Student: What is the target, and where does the binder sit?

Tutor: It is an ABM domain-containing protein from Bacteroidota. The binder, a minibinder with two helices, lies against a helical stretch and a neighbouring strand. All structures and binding outcomes here are computed, and none has been measured.

Student: The target sequence is: MVIEYIRYQVELSGREAFLAAYTQAAAQLDASPYCLTYQLSECLEEAGQFILRIEWTSAGEHLDGFRKSDLFPAFFAHVKGFFTSIQEMRHYQFIPLHGKKEPAA

The starting binder is: GESNKELIEELEVLYEIRAILRRMIRRARRSGGNRKLLRRLERLSDRVEREIDELWDEILAQFQR

The predicted pose of the binder on its target:
Amino acid sequence: MVIEYIRYQVELSGREAFLAAYTQAAAQLDASPYCLTYQLSECLEEAGQFILRIEWTSAGEHLDGFRKSDLFPAFFAHVKGFFTSIQEMRHYQFIPLHGKKEPAA
Amino acid sequence: GESNKELIEELEVLYEIRAILRRMIRRARRSGGNRKLLRRLERLSDRVEREIDELWDEILAQFQR
């Protein structure tokens, strides 16, 4: 499993377009069997700064299973307008130090 | 930046070419009649995939500094 983080700085005038773009692009992530989760978060301290976290089954399946698939051009078409807003794009090896609390029923 | 805009434009062109080649390969496989053409299309598709990979390597290097 590999974790991809993409950090954006989006001008406030483009904030709603950014969210709409990722709402649409999520369909391609949903369709991929190699995307395990994705989460988009906005920084509370700095409006317009976002971090996208994507869990991929492996680096090879991210590259060969998603980026080389027919899904990727459709995904990219939705979000390409924000590519110049990327501040950081990095991939992390999962370290098996994790925990999750179950929400109260 | 400005060089990222050029790289994105190149990527989009290459993705269009890849889509055309993939459609042609699917059609050639369904017809089954011309294996020489199929092999040529597959070699072109492999070249386009390498060009796309090289552009992504260039783009990603900007975020590794």
């Amino acid at each position: 499993m590999v974790i991809e983080y993409i950090r954006y700085q989006v001008e406030l005038s483009g904030r709603e377009a950014f969210l709409a773009a990722y709402t649409q692009a999520a369909a391609q992530l949903d369709a991929s069997p190699y995307c395990l989760t994705y989460q988009l978060s906005e920084c509370l301290e700095e409006a317009g700064q976002f971090i996208l976290r994507i869990e991929w089954t492996s680096a090879g399946e991210h590259l060969d299973g998603f980026r080389k698939s027919d899904l990727f051009p459709a995904f990219f078409a939705h979000v390409k307008g924000f590519f110049t807003s990327i501040q950081e794009m990095r991939h992390y090896q999962f370290i098996p130090l994790h925990g999750k609390k179950e929400p109260a029923a | 930046g400005e060089s990222n805009k050029e790289l994105i434009e190149e990527l989009e062109v290459l993705y269009e070419i890849r889509a055309i080649l993939r459609r042609m390969i699917r059609r050639a496989r369904r017809s089954g009649g011309n294996r020489k053409l199929l092999r040529r299309l597959e070699r072109l598709s492999d070249r386009v995939e390498r060009e796309i990979d090289e552009l992504w390597d260039e783009i990603l290097a900007q975020f590794q500094r």

What happens in the first round, with E12N and D53Y?

Tutor: The binder's Glu12 and Asp53 form salt bridges with the target's Lys80 and Lys68, respectively. Computed binding goes down sharply, and no reliable pose emerges. Losing both charge pairs may be responsible, but the changes can't be separated. The start remains the running best.

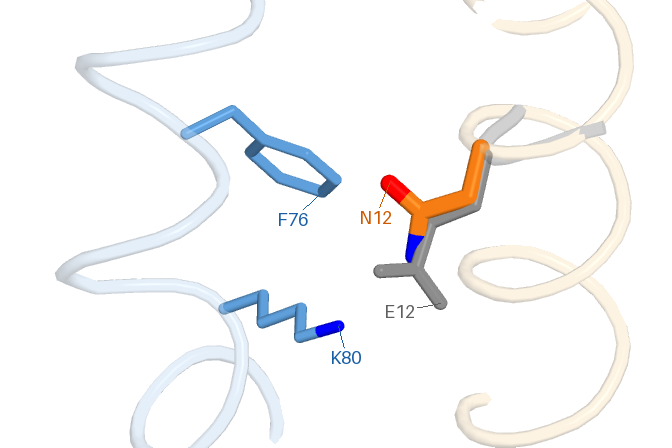
E12N near target Phe76 and Lys80, overlaid on the earlier pose, with the old side chain gray, the new one orange and target residues blue. In every panel, a dashed line is a polar contact in that particular model; the text follows the consensus of the predictions, so the two can differ.

Student: What about R22Q?

Tutor: Arg22 pairs with the target's Asp70 and hydrogen-bonds to its Lys68 backbone. The change is predicted to weaken binding. Glutamine makes no lasting contact, probably because it is shorter and uncharged.

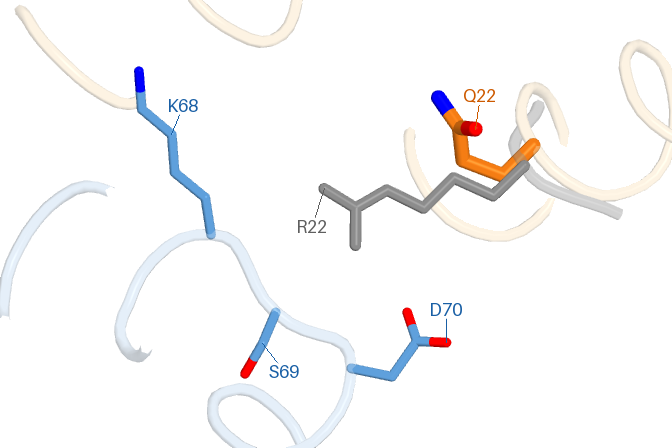
R22Q with target Lys68, Ser69 and Asp70.

Student: And N4R with I59L?

Tutor: Asn4 has no stable contact, while Ile59 rests on the target's Phe83. The pair is predicted to boost binding and becomes the running best. Arg4 hydrogen-bonds to the target backbone at Phe83 and Ile86 and lies against Thr84. Leu59 keeps the Phe83 contact, and the binder's Tyr15 gains one with the target's Phe76. Arginine's reach is a plausible explanation, though neither change appears alone.

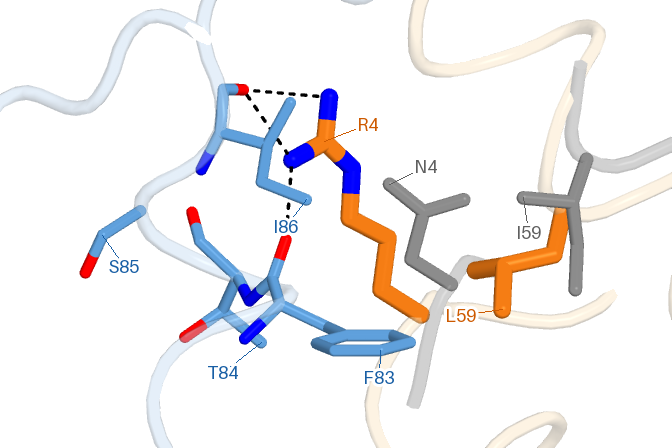
N4R and I59L with target Phe83, Thr84, Ser85 and Ile86.

Student: How do Y15H and Q64Y fare?

Tutor: Tyr15 covers the target's Phe72, Pro73 and Phe76, and Gln64 hydrogen-bonds to its Met89 backbone. This variant comes out far behind in the prediction. Tyr64 keeps that bond and adds contact with Arg90, but His15 retains only Phe72. The binder's Arg4 and Arg18 also lose backbone bonds. I suspect the smaller ring at 15.

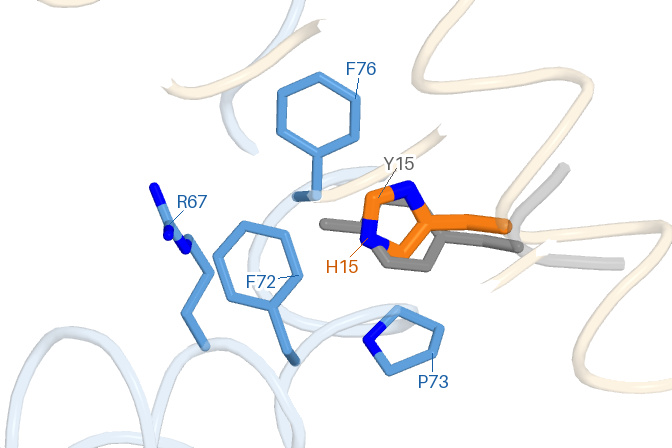
Y15H with target Arg67, Phe72, Pro73 and Phe76.

Student: Suppose R22Q comes with D53F?

Tutor: These replace the salt-bridge partners of the target's Asp70 and Lys68. Together they are predicted to diminish binding. Gln22 only grazes Asp70, while Phe53 leans on Lys68 without pairing its charge. Asp70 also trades the binder's Arg26 for Arg18. Since R22Q alone is unfavorable, the effect of D53F is unclear.

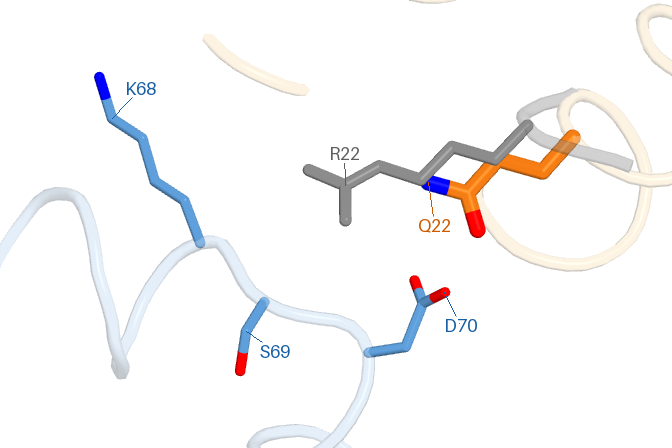
R22Q with target Lys68, Ser69 and Asp70.

Student: What of R4K, R22Q and R26Y together?

Tutor: Arg4 bonds to the target backbone at Phe83 and Ile86, and Arg22 and Arg26 both pair with Asp70. Computed binding goes down. Lys4 and Gln22 merely brush the target, and Tyr26 has no persistent contact. Lysine keeps the charge but not the bonds, hinting that arginine's branched tip matters, though the loss can't be assigned to one change.

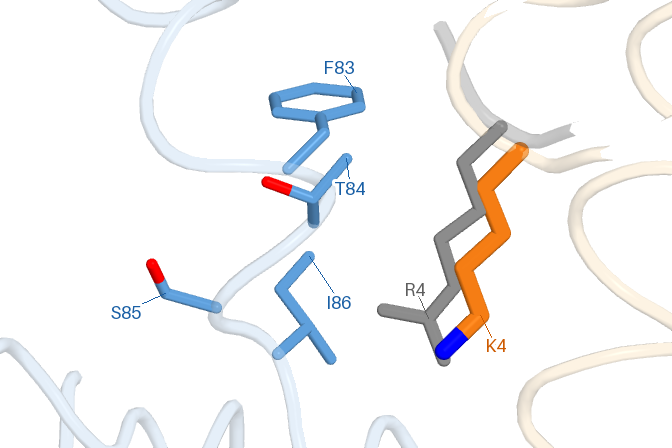
R4K with target Phe83, Thr84, Ser85 and Ile86.

Student: Then I8V, E16V and A19G?

Tutor: Ile8 sits against the target's Phe76, Lys80 and Phe83, while Glu16 and Ala19 make no regular contact. The trio comes out ahead in the prediction and is the new running best. Val8 touches the same residues, and Val16 and Gly19 still don't engage the target, so the contacts leave this gain unexplained.

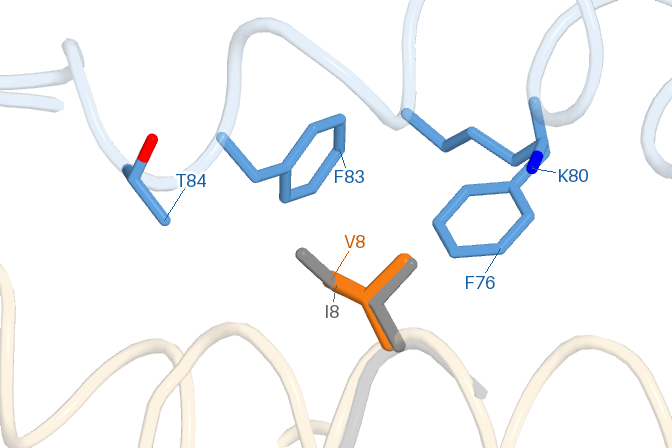
I8V with target Phe76, Lys80, Phe83 and Thr84.

Student: What does E2M with Y15H do?

Tutor: Glu2, in a loop, has no stable target contact, and Tyr15 still spans the target's Phe72, Pro73 and Phe76. The combination is predicted to be strongly deleterious. Met2 finds no partner, and His15 again keeps only Phe72, which points toward position 15.

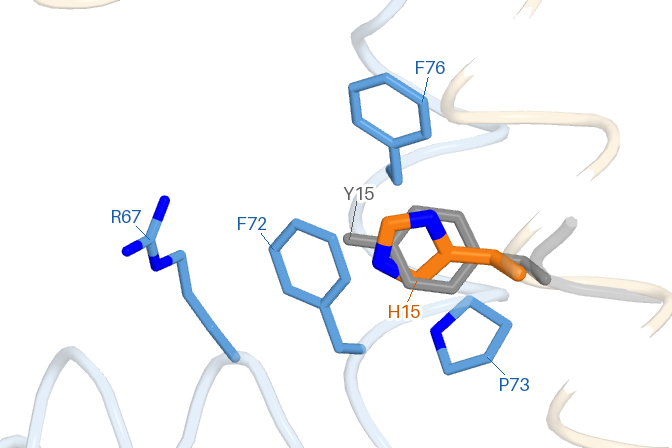
Y15H with target Arg67, Phe72, Pro73 and Phe76.

Student: And Y15H by itself?

Tutor: Now only the tyrosine on that patch is replaced. Computed binding goes down steeply, so this change suffices. Contact with the target's Pro73 and Phe76 disappears, and the binder's Arg18 shifts its backbone bonding from Lys68 and Ser69 to Arg67. Histidine is probably too small and polar to cover this hydrophobic surface.

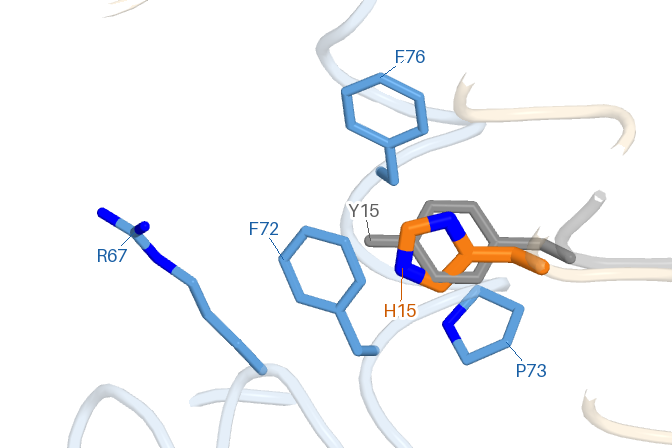
Y15H with target Arg67, Phe72, Pro73 and Phe76.

Student: How about R22D and W56V?

Tutor: Arg22 pairs with the target's Asp70, and Trp56 nestles against its Arg67, Phe72, Phe76 and Phe83. These changes are predicted to weaken binding greatly, and the pose becomes uncertain. Aspartate could repel Asp70, and valine could leave a hollow among the rings, but their shares are unknown.

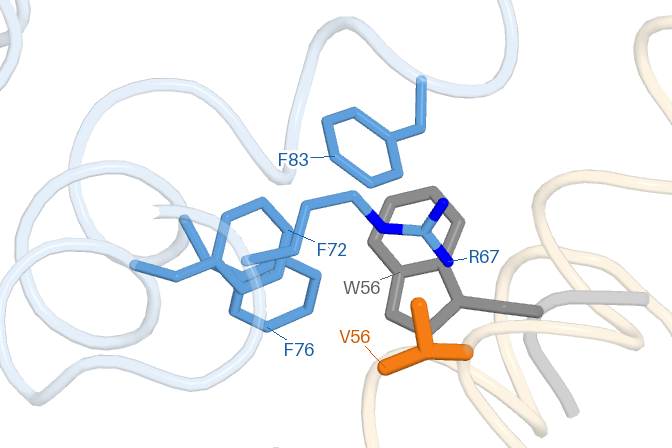
W56V with target Arg67, Phe72, Phe76 and Phe83.

Student: What about R22S with R26M?

Tutor: Both arginines form salt bridges with the target's Asp70. The variant comes out behind in the prediction. Neither replacement stays in contact with the target, likely because neither complements that negative charge.

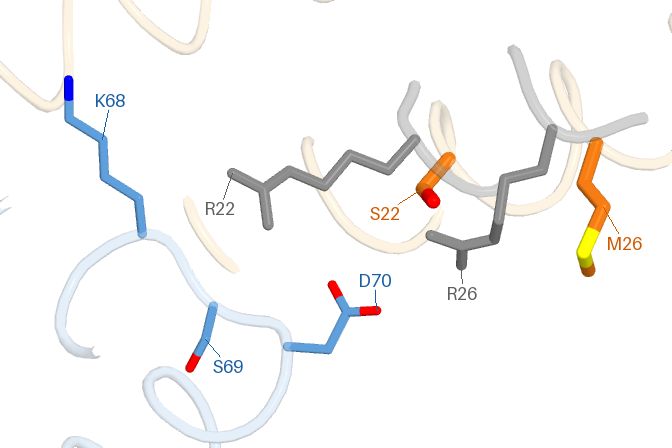
R22S and R26M with target Lys68, Ser69 and Asp70.

Student: And E12F?

Tutor: Glu12 lies along the target's Lys80 and pairs with its charge. The change is predicted to be neutral, so it isn't carried forward. Phe12 contacts Phe76, Ala77 and Lys80, and that added packing may offset the lost salt bridge.

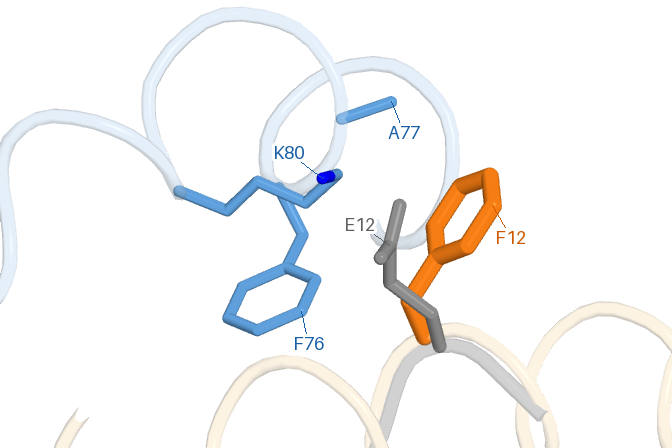
E12F with target Phe76, Ala77 and Lys80.

Student: What happens with F63I?

Tutor: In the running best, Phe63 touches the target's Ile86 and Met89. The change is predicted to strengthen binding, and it is kept. Ile63 retains both contacts and adds Glu88. A compact, branched side chain may fit the strand better than a flat ring.

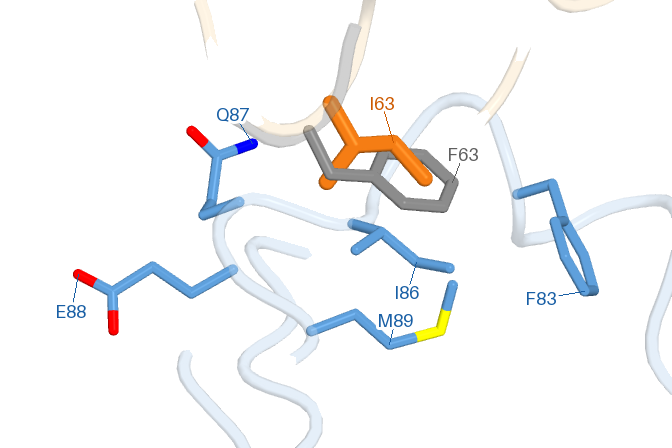
F63I with target Phe83, Ile86, Gln87, Glu88 and Met89.

Student: How do K5E, E9D and Q64Y fare?

Tutor: Lys5 skims the target's Thr84, Glu9 has no lasting contact, and Gln64 hydrogen-bonds to Arg90 and the Met89 backbone. Computed binding stays about level, so the running best stands. Glu5 settles against Thr84, Asp9 remains unengaged, and Tyr64 lies on Glu88 and Arg90. However, the Arg90 bond goes and the binder's Ile63 loses Glu88 and Met89, so gains and losses may cancel.

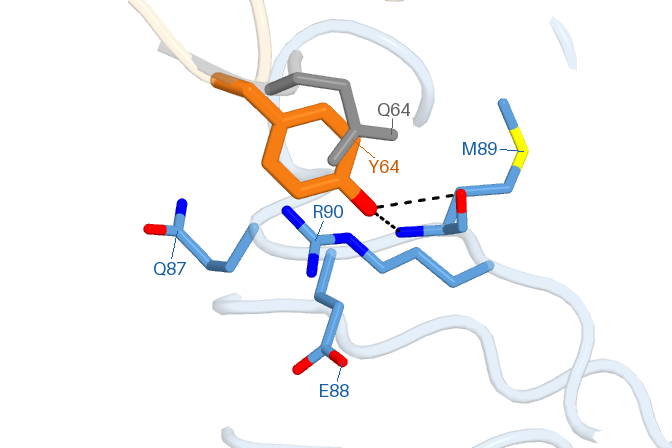
Q64Y with target Gln87, Glu88, Met89 and Arg90.

Student: What does R22V do?

Tutor: Arg22 still links to the target's Asp70 and Lys68 backbone. The change is predicted to diminish binding. Valine holds no contact there. Like the other replacements at 22, it lacks the length and positive charge this loop seems to favor.

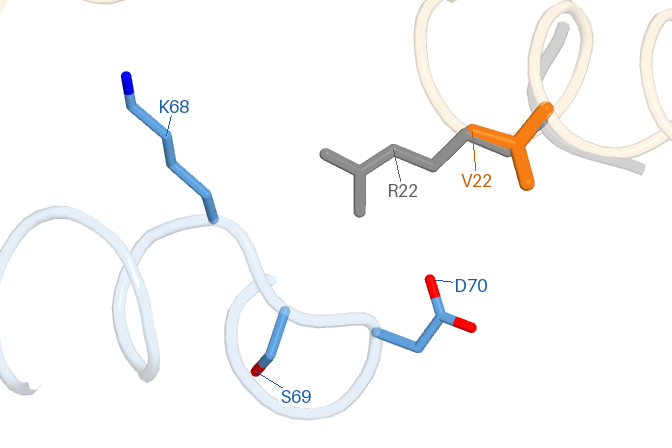
R22V with target Lys68, Ser69 and Asp70.

Student: And Q64Y alone?

Tutor: Gln64 bonds to the target's Arg90 and Met89 backbone. The swap is predicted to be neutral and isn't kept. Tyr64 preserves the backbone bond and packs against both residues, while the Arg90 bond and the binder's Ile63 contact with Met89 vanish. This apparently even trade suggests that Y15H drove the drop when they were combined.

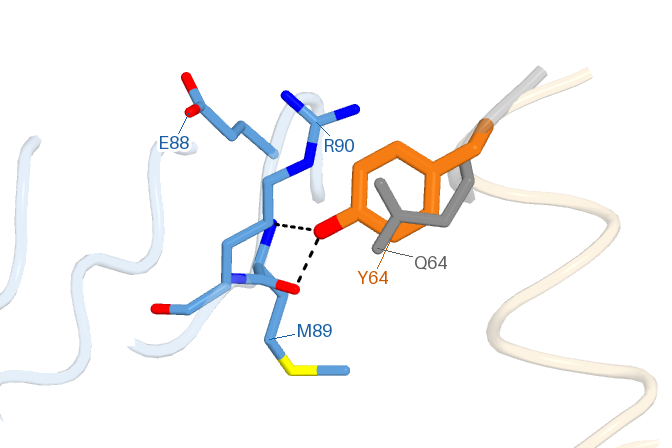
Q64Y with target Glu88, Met89 and Arg90.

Student: Which design is best overall?

Tutor: The one from round 13, carrying N4R, I8V, E16V, A19G, I59L and F63I. It comes out far ahead of the start in the prediction, with a confidently modelled interface. Its sequence is: GESRKELVEELEVLYVIRGILRRMIRRARRSGGNRKLLRRLERLSDRVEREIDELWDELLAQIQR

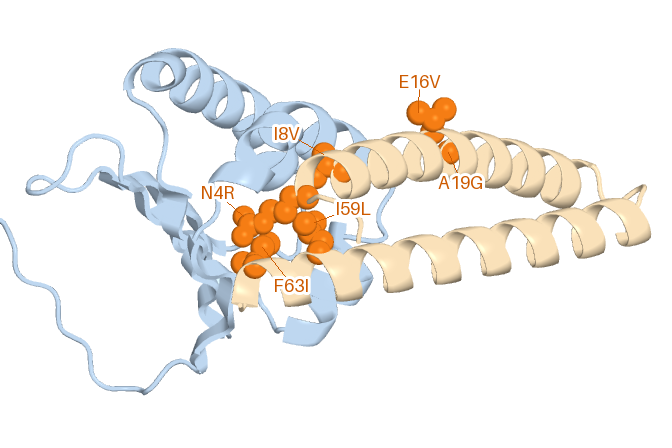
The final complex, with the target pale blue, the binder pale orange and side chains that differ from the start as orange spheres.

Student: So what does this target want from a binder?

Tutor: The predictions favor large aromatics over the target's Phe72, Pro73, Phe76 and Phe83: tyrosine at binder position 15 and probably tryptophan at 56, which is never changed alone. Aliphatic side chains at 8, 11, 59 and 63 extend that packing, with isoleucine preferred to phenylalanine at 63.

Around this core, they favor arginine at 22 for the target's Asp70 and Lys68 backbone. Less certain is the value of the binder's Arg4 and Arg18 for backbone bonds, Arg26 for Asp70, and Asp53 for Lys68. Positions 12 and 64 tolerate either their original polar residue or an aromatic that packs. Avoid histidine at 15 and shorter, uncharged or acidic residues at 22, and be wary of shrinking Trp56 or removing the partners of both target lysines at once.